The starting design is a 64-residue minibinder that lays a helix against its target, a YhcH/YjgK/YiaL family protein from Helicobacter, and pairs its first strand with a target strand.

Target sequence: MAFVGKLCDMRAMFHTQALLGIYTYLSNACTKGSCEFERILSDEQTIQLDSGAFAIEQSYHLKDLSKAFYETHRNYVDLQLVVQGEEIFSIAAASDCAIKDPYNAQKDLITYHPPKHSSTLHLSAGMLAVFFPYDVHSGGLGAESLGIKPVYKSVVKVPVDLLAPRF

Starting design: SAEERAQRAQELAFERLVEKVLELDVDPWAYFTFEDGVFTATVYSAKSNIDEFIAEIDVSTADM

Predicted complex (target, then binder):
Amino acid sequence: MAFVGKLCDMRAMFHTQALLGIYTYLSNACTKGSCEFERILSDEQTIQLDSGAFAIEQSYHLKDLSKAFYETHRNYVDLQLVVQGEEIFSIAAASDCAIKDPYNAQKDLITYHPPKHSSTLHLSAGMLAVFFPYDVHSGGLGAESLGIKPVYKSVVKVPVDLLAPRF
Amino acid sequence: SAEERAQRAQELAFERLVEKVLELDVDPWAYFTFEDGVFTATVYSAKSNIDEFIAEIDVSTADM
């Protein structure tokens, strides 16, 4: 089950000390003038966090829905924060998707053929999308409606065991 | 404080959401909002061409 909203409206998801550390990182990343915010706007890098979590700080130009690829992960939950700009995601039920590339352990990745049915999520700065291992998702979308412009974001990979008691 | 009440309301909304999801036989997703002192979790199905509304969970900070 995917979760979407403003980061501040999702704080209850971060209910352990390890998860609260991840929330603190995300909160700083979407705070104008913080070191995290300025770094994400100027560079791309991977940041190691506590308890085996890590953040992939990146930026890219939006693409058309026709170029969407759909994916899941087995070992990590995706916490996708928009820091600046906006981005469209597509999500689909795993039962409605056909596997394209089977599980690749090195990438922690399964890819899917485009689903016949999907939901469209529109995220702006300060919003978080959470994709659990069975949530089929595609990001970086919206070029047709939002224009070919950059989005600045952080994708935090959280080990599934950190969330297991609740999810 | 107002901040403590908001945190408790969000925690309760999240607990009720988890309970609701366990009752569902569909593959849902949820959207979280906070407006006018009310936390809302709105549940949708990802199995349709149009997002199908499934449920809404509201928790007022005034009740905390």
């Amino acid at each position: 089950m995917a979760f979407v909203g403003k980061l501040c409206d999702m704080r209850a998801m971060f209910h352990t000390q390890a998860l609260l550390g991840i929330y603190t990182y995300l909160s700083n990343a979407c705070t104008k003038g913080s070191c995290e915010f300025e770094r994400i706007l100027s560079d791309e890098q991977t940041i190691q966090l506590d308890s085996g979590a890590f953040a992939i700080e990146q930026s890219y130009h939006l693409k058309d829905l026709s170029k969407a690829f759909y994916e899941t992960h087995r070992n990590y939950v995706d916490l996708q924060l928009v820091v600046q700009g906006e981005e469209i995601f597509s999500i689909a039920a795993a039962s409605d998707c056909a596997i394209k590339d089977p599980y690749n352990a090195q990438k922690d990745l399964i890819t899917y053929h485009p689903p016949k049915h999907s939901s469209t999520l529109h995220l702006s700065a300060g919003m978080l999308a959470v994709f659990f291992p069975y949530d089929v998702h595609s990001g970086g979308l919206g070029a047709e409606s939002l224009g070919i412009k950059p989005v600045y974001k952080s994708v935090v990979k959280v080990p599934v065991d950190l969330l297991a008691p609740r999810f | 404080s107002a901040e403590e009440r908001a945190q408790r309301a969000q925690e309760l909304a999240f607990e009720r959401l988890v309970e609701k999801v366990l009752e569902l036989d569909v593959d849902p997703w949820a959207y979280f909002t906070f407006e006018d002192g009310v936390f809302t979790a709105t549940v949708y199905s990802a199995k349709s061409n149009i997002d199908e509304f499934i449920a809404e969970i509201d928790v007022s900070t005034a009740d905390m």

All structures here are computed rather than measured, so read every effect on binding as a prediction.

Binder Ala30 and Phe32 pair their backbone with the target strand carrying Ala2 and Val4. From the helix, Phe14, Leu17 and Val21 cover a nonpolar patch around target Met1, Phe3 and Met13, while binder Trp29 rests against target Ile91 and Leu121. Each step makes one or more replacements in the parent, the best design so far.

## Step 1: Position 21

Assuming the p.Val21Ile variant were built, would it beat the parent at binding the target?

Result: Probably not; they are predicted to be even. Valine touches target Met1, and the longer isoleucine also reaches target Phe3, with no evident benefit. Val21 stays.

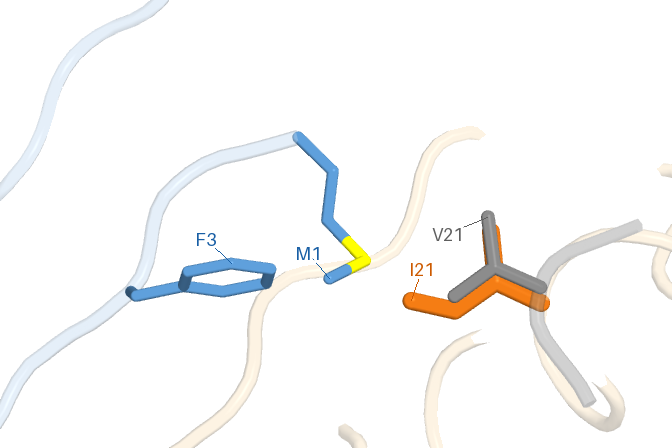
The p.Val21Ile site beside target Met1 and Phe3, with the old side chain gray, the new one orange and target residues blue. Here and below, any dashes link polar atoms that lie close in one sampled model; a bond that most other predictions lack is treated as absent in the text.

## Step 2: Position 14

Which better describes p.Phe14Arg: a stronger binder than the parent, or a weaker one?

Result: A far weaker one, by prediction. The phenylalanine nestles among target Phe3, Ala12, Met13 and Phe167, and the variant yields no reliable pose. A charge probably suits this greasy patch poorly, and the binder keeps Phe14.

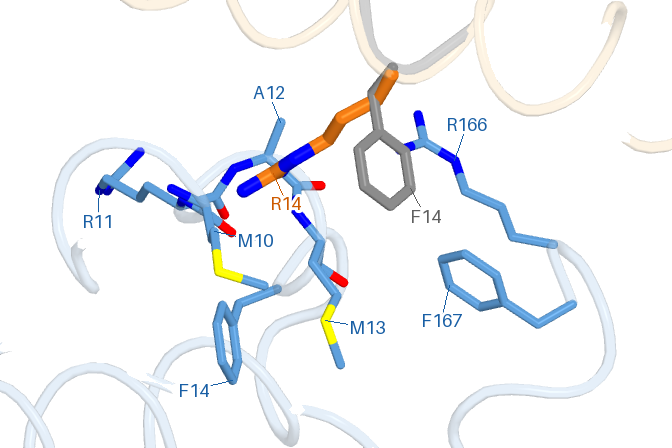
The p.Phe14Arg variant laid onto the parent's pose, near target Ala12, Met13 and Phe167.

## Step 3: Position 51

For binding, is p.Asp51Asn one to keep or toss?

Result: Keep; predicted binding improves. This loop residue trades a hydrogen bond with target Ser119 for one with the backbone of target Thr120, and binder Lys47 gains a salt bridge to target Asp96. Unlike aspartate, the neutral amide can donate hydrogen bonds, which may help the loop settle. This becomes the parent.

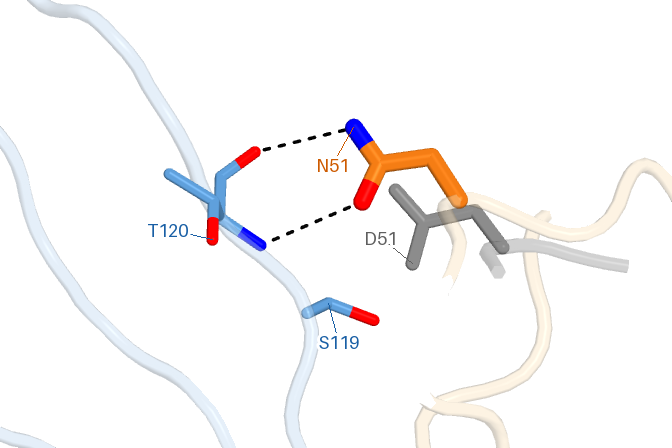
The p.Asp51Asn site with target Ser119 and Thr120.

## Step 4: Positions 29 and 32

Would dropping p.Trp29Tyr + p.Phe32Met mean missing a better binder?

Result: No, drop it; modelled binding declines sharply. Tyr29 retains the tryptophan's packing partners but loses its hydrogen bond to target Ser119. Met32 preserves strand pairing but gives up packing against target Phe3 and Met10, and some helix contacts go too. Neither replacement can be blamed alone.

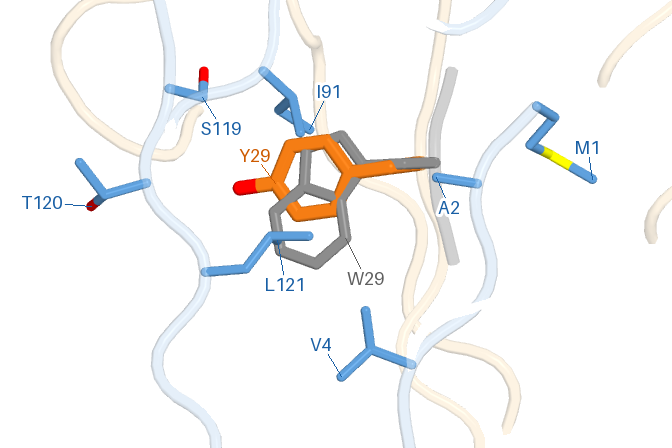
The p.Trp29Tyr site with target Ala2, Ile91, Ser119 and Leu121.

## Step 5: Position 51

Is it true that p.Asn51Tyr would leave binding unaffected?

Result: No, binding is expected to drop. Both residues hydrogen-bond to the backbone of target Thr120, so the contacts do not explain the loss. Asn51 stays.

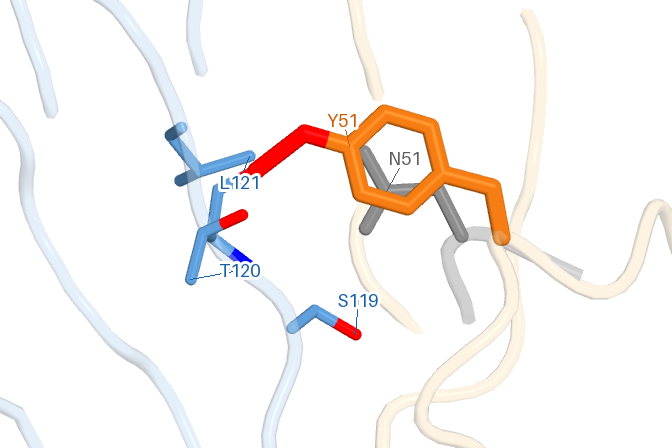
The p.Asn51Tyr site with target Ser119, Thr120 and Leu121.

## Step 6: Positions 17 and 32

If p.Leu17Phe + p.Phe32Asp were built, would it outdo the parent?

Result: Probably not; it is predicted to fall far short. Both original side chains touch target Phe3, and the variant cannot be placed with confidence. Burying a carboxylate could be costly, as could crowding in a larger ring, but the two effects are not separated. The parent stands.

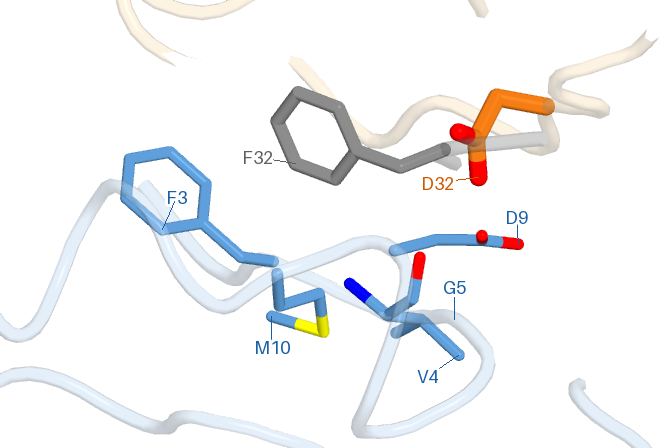
The p.Phe32Asp site, with the variant laid onto the parent's pose, near target Phe3, Asp9 and Met10.

## Step 7: Position 32

Is p.Phe32Met alone a stronger binder than the parent, or a weaker one?

Result: Neither; its computed binding is equivalent. Methionine loses target Met10 but still touches target Phe3 and holds the backbone pairing. A flexible nonpolar side chain apparently can stand in for the ring. The parent is unchanged.

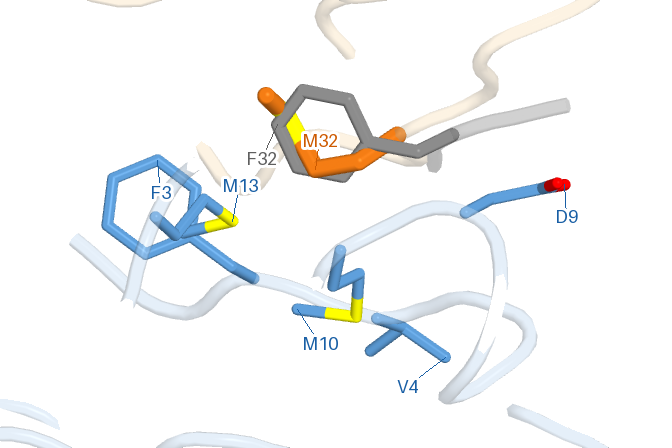
The p.Phe32Met site with target Phe3, Val4 and Met10.

## Step 8: Positions 7 and 31

Should we keep or toss p.Gln7Glu + p.Tyr31Ile?

Result: Toss; predicted binding worsens. On the helix, Glu7 turns a glancing contact with target Arg11 into a salt bridge. On the strand, Tyr31 lies against target Val4 and Met127, whereas Ile31 only grazes that valine. The lost packing may outweigh the new charge pair, though neither is tested alone.

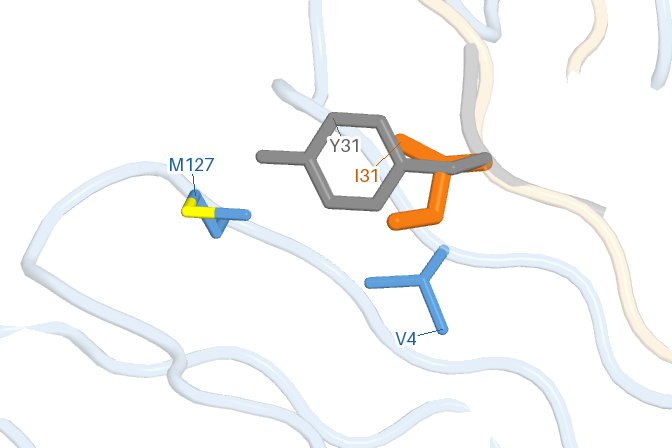
The p.Tyr31Ile site with target Val4 and Met127.

## Step 9: Positions 15 and 32

If we left out p.Glu15Asp + p.Phe32Val, would we miss a better binder?

Result: Yes, keep it; it is predicted to bind better. Where Glu15 hardly meets target Arg166, the shorter Asp15 lies against it and forms a salt bridge. Val32 sheds the ring's packing but maintains pairing with target Val4, and its branched shape generally suits strands. Either could contribute, and both enter the parent.

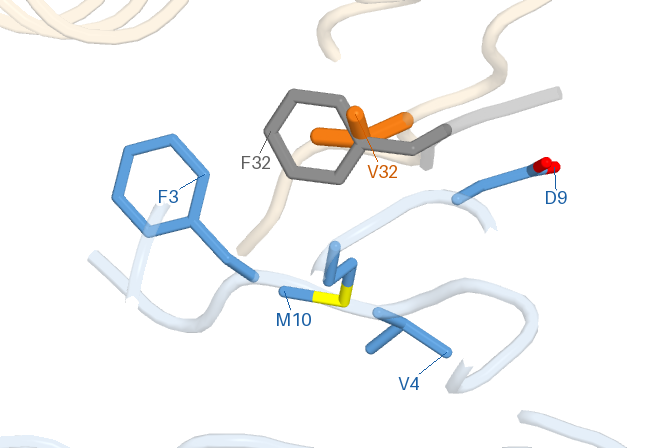
The p.Phe32Val site with target Phe3, Val4 and Met10.

## Step 10: Positions 11 and 39

Would p.Glu11Arg + p.Phe39Ile leave binding as it is?

Result: No, modelled binding drops steeply. Arg11 touches target His15 just as glutamate does, and position 39 only skims the target with either side chain. Elsewhere, the helix loses packing against target Phe3 and Arg166. Reversing a charge near that arginine, or removing a ring that may support the binder's fold, could be responsible. Neither replacement is kept.

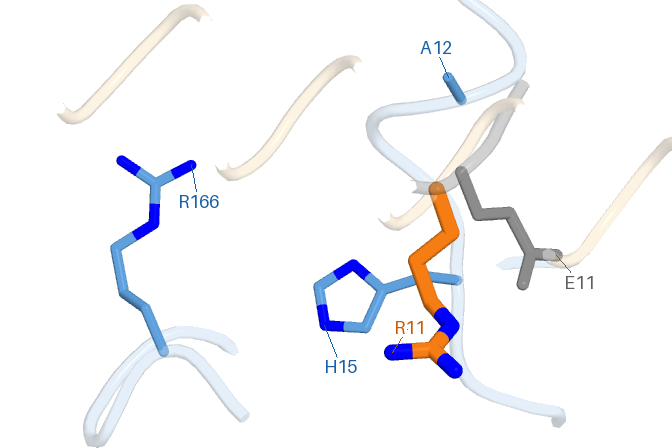
The p.Glu11Arg site with target Ala12, His15 and Arg166.

## Step 11: Position 33

Assuming p.Thr33Val were made, would it bind better than the parent?

Result: Probably not; the prediction puts them level. These similarly shaped strand residues both merely brush target Asp9, so the hydroxyl seems to matter little. Thr33 stays.

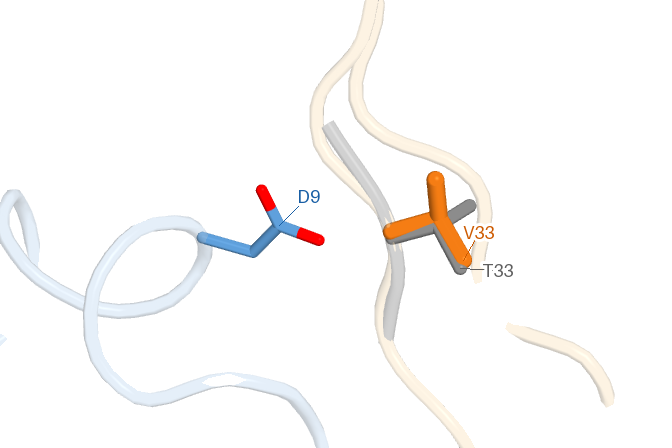
The p.Thr33Val site with target Asp9.

## Step 12: Position 27

Does p.Asp27Ile make a stronger binder or a weaker one?

Result: A much weaker one is predicted. Isoleucine still touches target Ala93 and removes a like charge near target Asp135, but it loses the hydrogen bond to the backbone of target Met1. That polar anchor may matter more to the loop than the repulsion does. Asp27 stays.

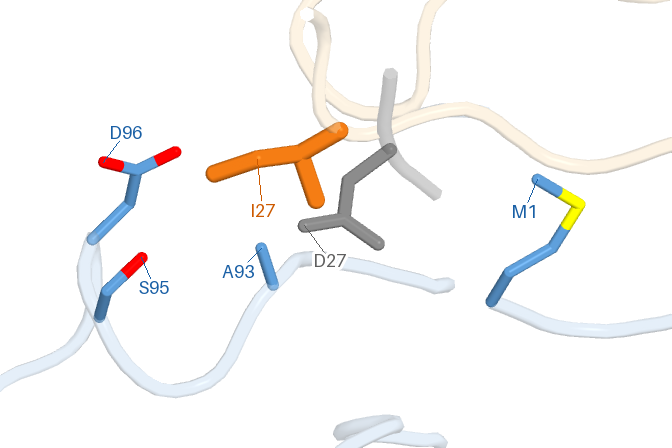
The p.Asp27Ile site with target Met1 and Ala93.

## Step 13: Position 11

Judged on binding, is p.Glu11Ser one to keep or toss?

Result: Either; computed binding is unaffected. Serine exchanges packing against target His15 for hydrogen bonding with target Arg166, apparently an even trade. The parent retains Glu11.

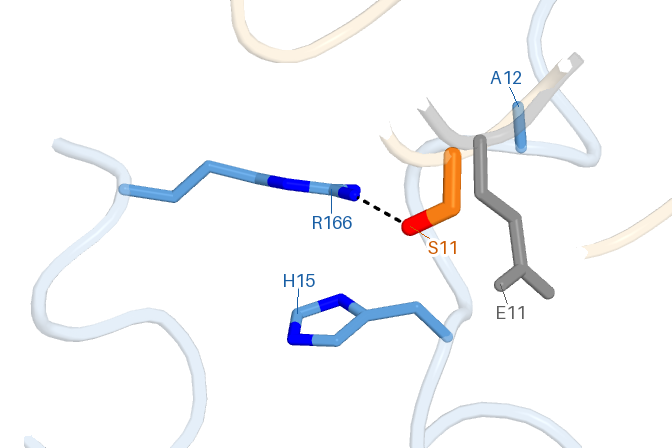
The p.Glu11Ser site with target His15 and Arg166.

## Step 14: Position 28

Would passing over p.Pro28Gly mean missing a better binder?

Result: Yes, keep it; expected binding improves. Glycine gives up proline's packing against target Ile91 and Ala92 but preserves the backbone bond to target Ala2. Binder Ala46 now reaches target Ile91, and binder Trp29 regains its hydrogen bond to target Ser119. A freer backbone may let these neighbours fit better. Gly28 joins the parent.

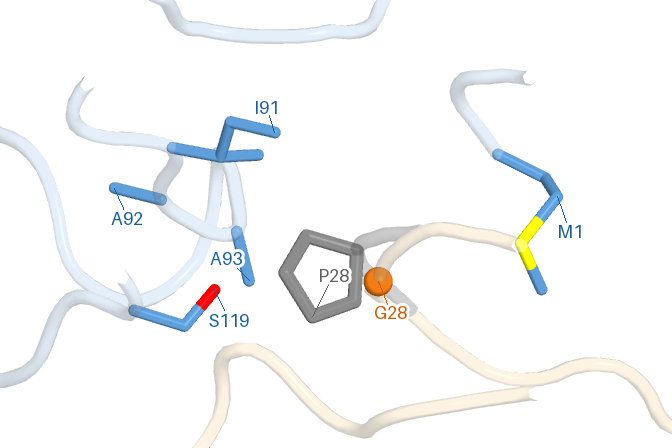
The p.Pro28Gly site with target Ile91, Ala92 and Ser119.

## Step 15: Positions 21 and 30

Is it true that p.Val21Phe + p.Ala30Leu would make no difference to binding?

Result: No, predicted binding falls. Phe21 holds target Met1 but loses target Phe3, while Leu30 makes the same contacts as alanine. Binder Gly28 also loses its backbone bond to target Ala2, suggesting that the combined bulk disturbs the fit. Both replacements are set aside.

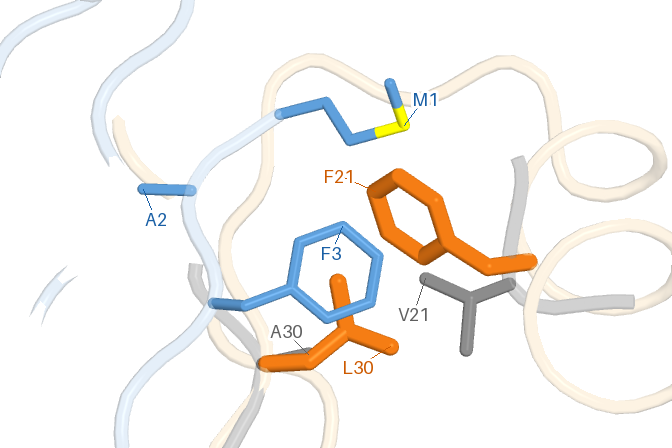
The p.Val21Phe + p.Ala30Leu sites with target Met1, Ala2 and Phe3.

## Step 16: Positions 15 and 29

If p.Asp15Glu + p.Trp29Tyr were built, would it beat the parent?

Result: Probably not; they are modelled as even, and the parent stays. Glu15 loses the salt bridge to target Arg166. Tyr29 loses the bond to target Ser119 but keeps its packing and adds target Val4. Neither polar contact appears essential here.

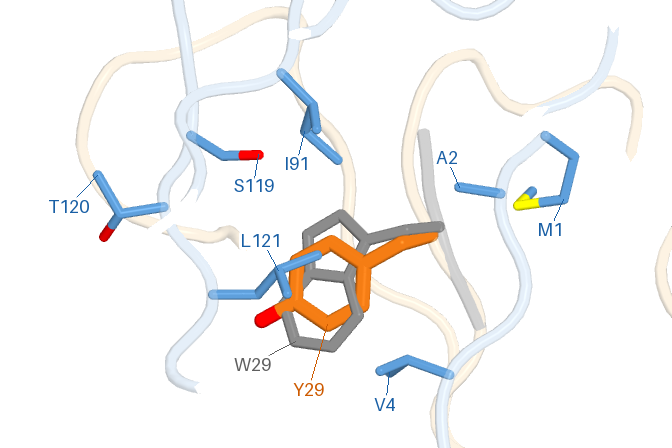
The p.Trp29Tyr site with target Val4, Ile91, Ser119 and Leu121.

## Step 17: Position 29

Which better describes p.Trp29Tyr alone: stronger than the parent, or weaker?

Result: Neither; predicted binding is equivalent, and Trp29 stays. Both rings lie against target Ala2, Ile91 and Leu121, which seems to matter more than the lost bond to target Ser119. The large loss in step 4 may therefore reflect the combination of replacements, or that earlier parent.

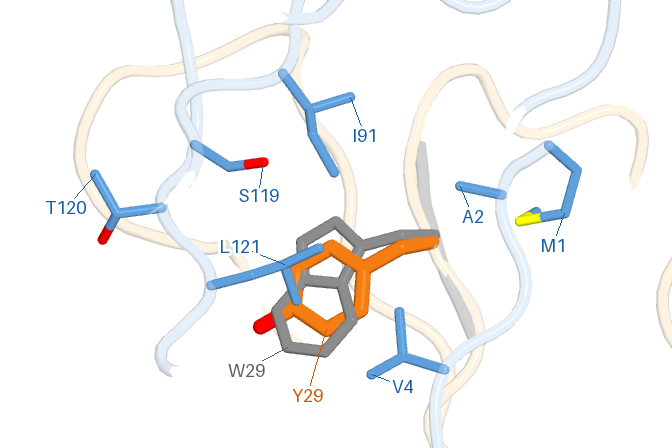
The p.Trp29Tyr site with target Ala2, Ile91 and Leu121.

## The best design

The step 14 variant ranks highest, with predicted binding far better than the start and a confidently modelled interface. It carries p.Glu15Asp + p.Pro28Gly + p.Phe32Val + p.Asp51Asn.

Final sequence: SAEERAQRAQELAFDRLVEKVLELDVDGWAYVTFEDGVFTATVYSAKSNINEFIAEIDVSTADM

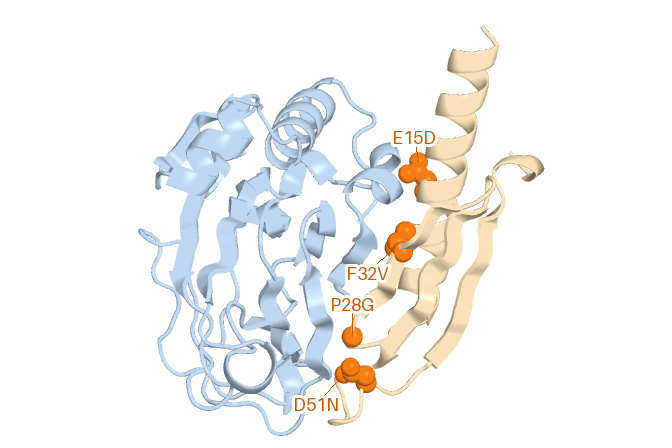
The whole final complex, with the target pale blue, the binder pale orange and side chains that differ from the start as orange spheres.

## What this target wants

The predictions favor a binder whose positions 28, 30 and 32 pair their backbone with target Ala2 and Val4. Glycine does better than proline at 28, and nonpolar residues suit 32, although valine's gain is seen only alongside Asp15. In the best design, either tryptophan or tyrosine at 29 covers target Ile91 and Leu121.

They also favor a nonpolar helix face, with binder Phe14 against target Ala12 and Met13, and aliphatic residues at 18, 21 and 22 around target Phe3. The loops do best with Asp27 and Asn51.

The clearest choices to avoid are arginine at 14, isoleucine at 27 and tyrosine at 51. The predictions also disfavor binder Phe17 with Asp32, Glu7 with Ile31, Arg11 with Ile39, Phe21 with Leu30, and Tyr29 with Met32, but those warnings apply to each pair as a whole.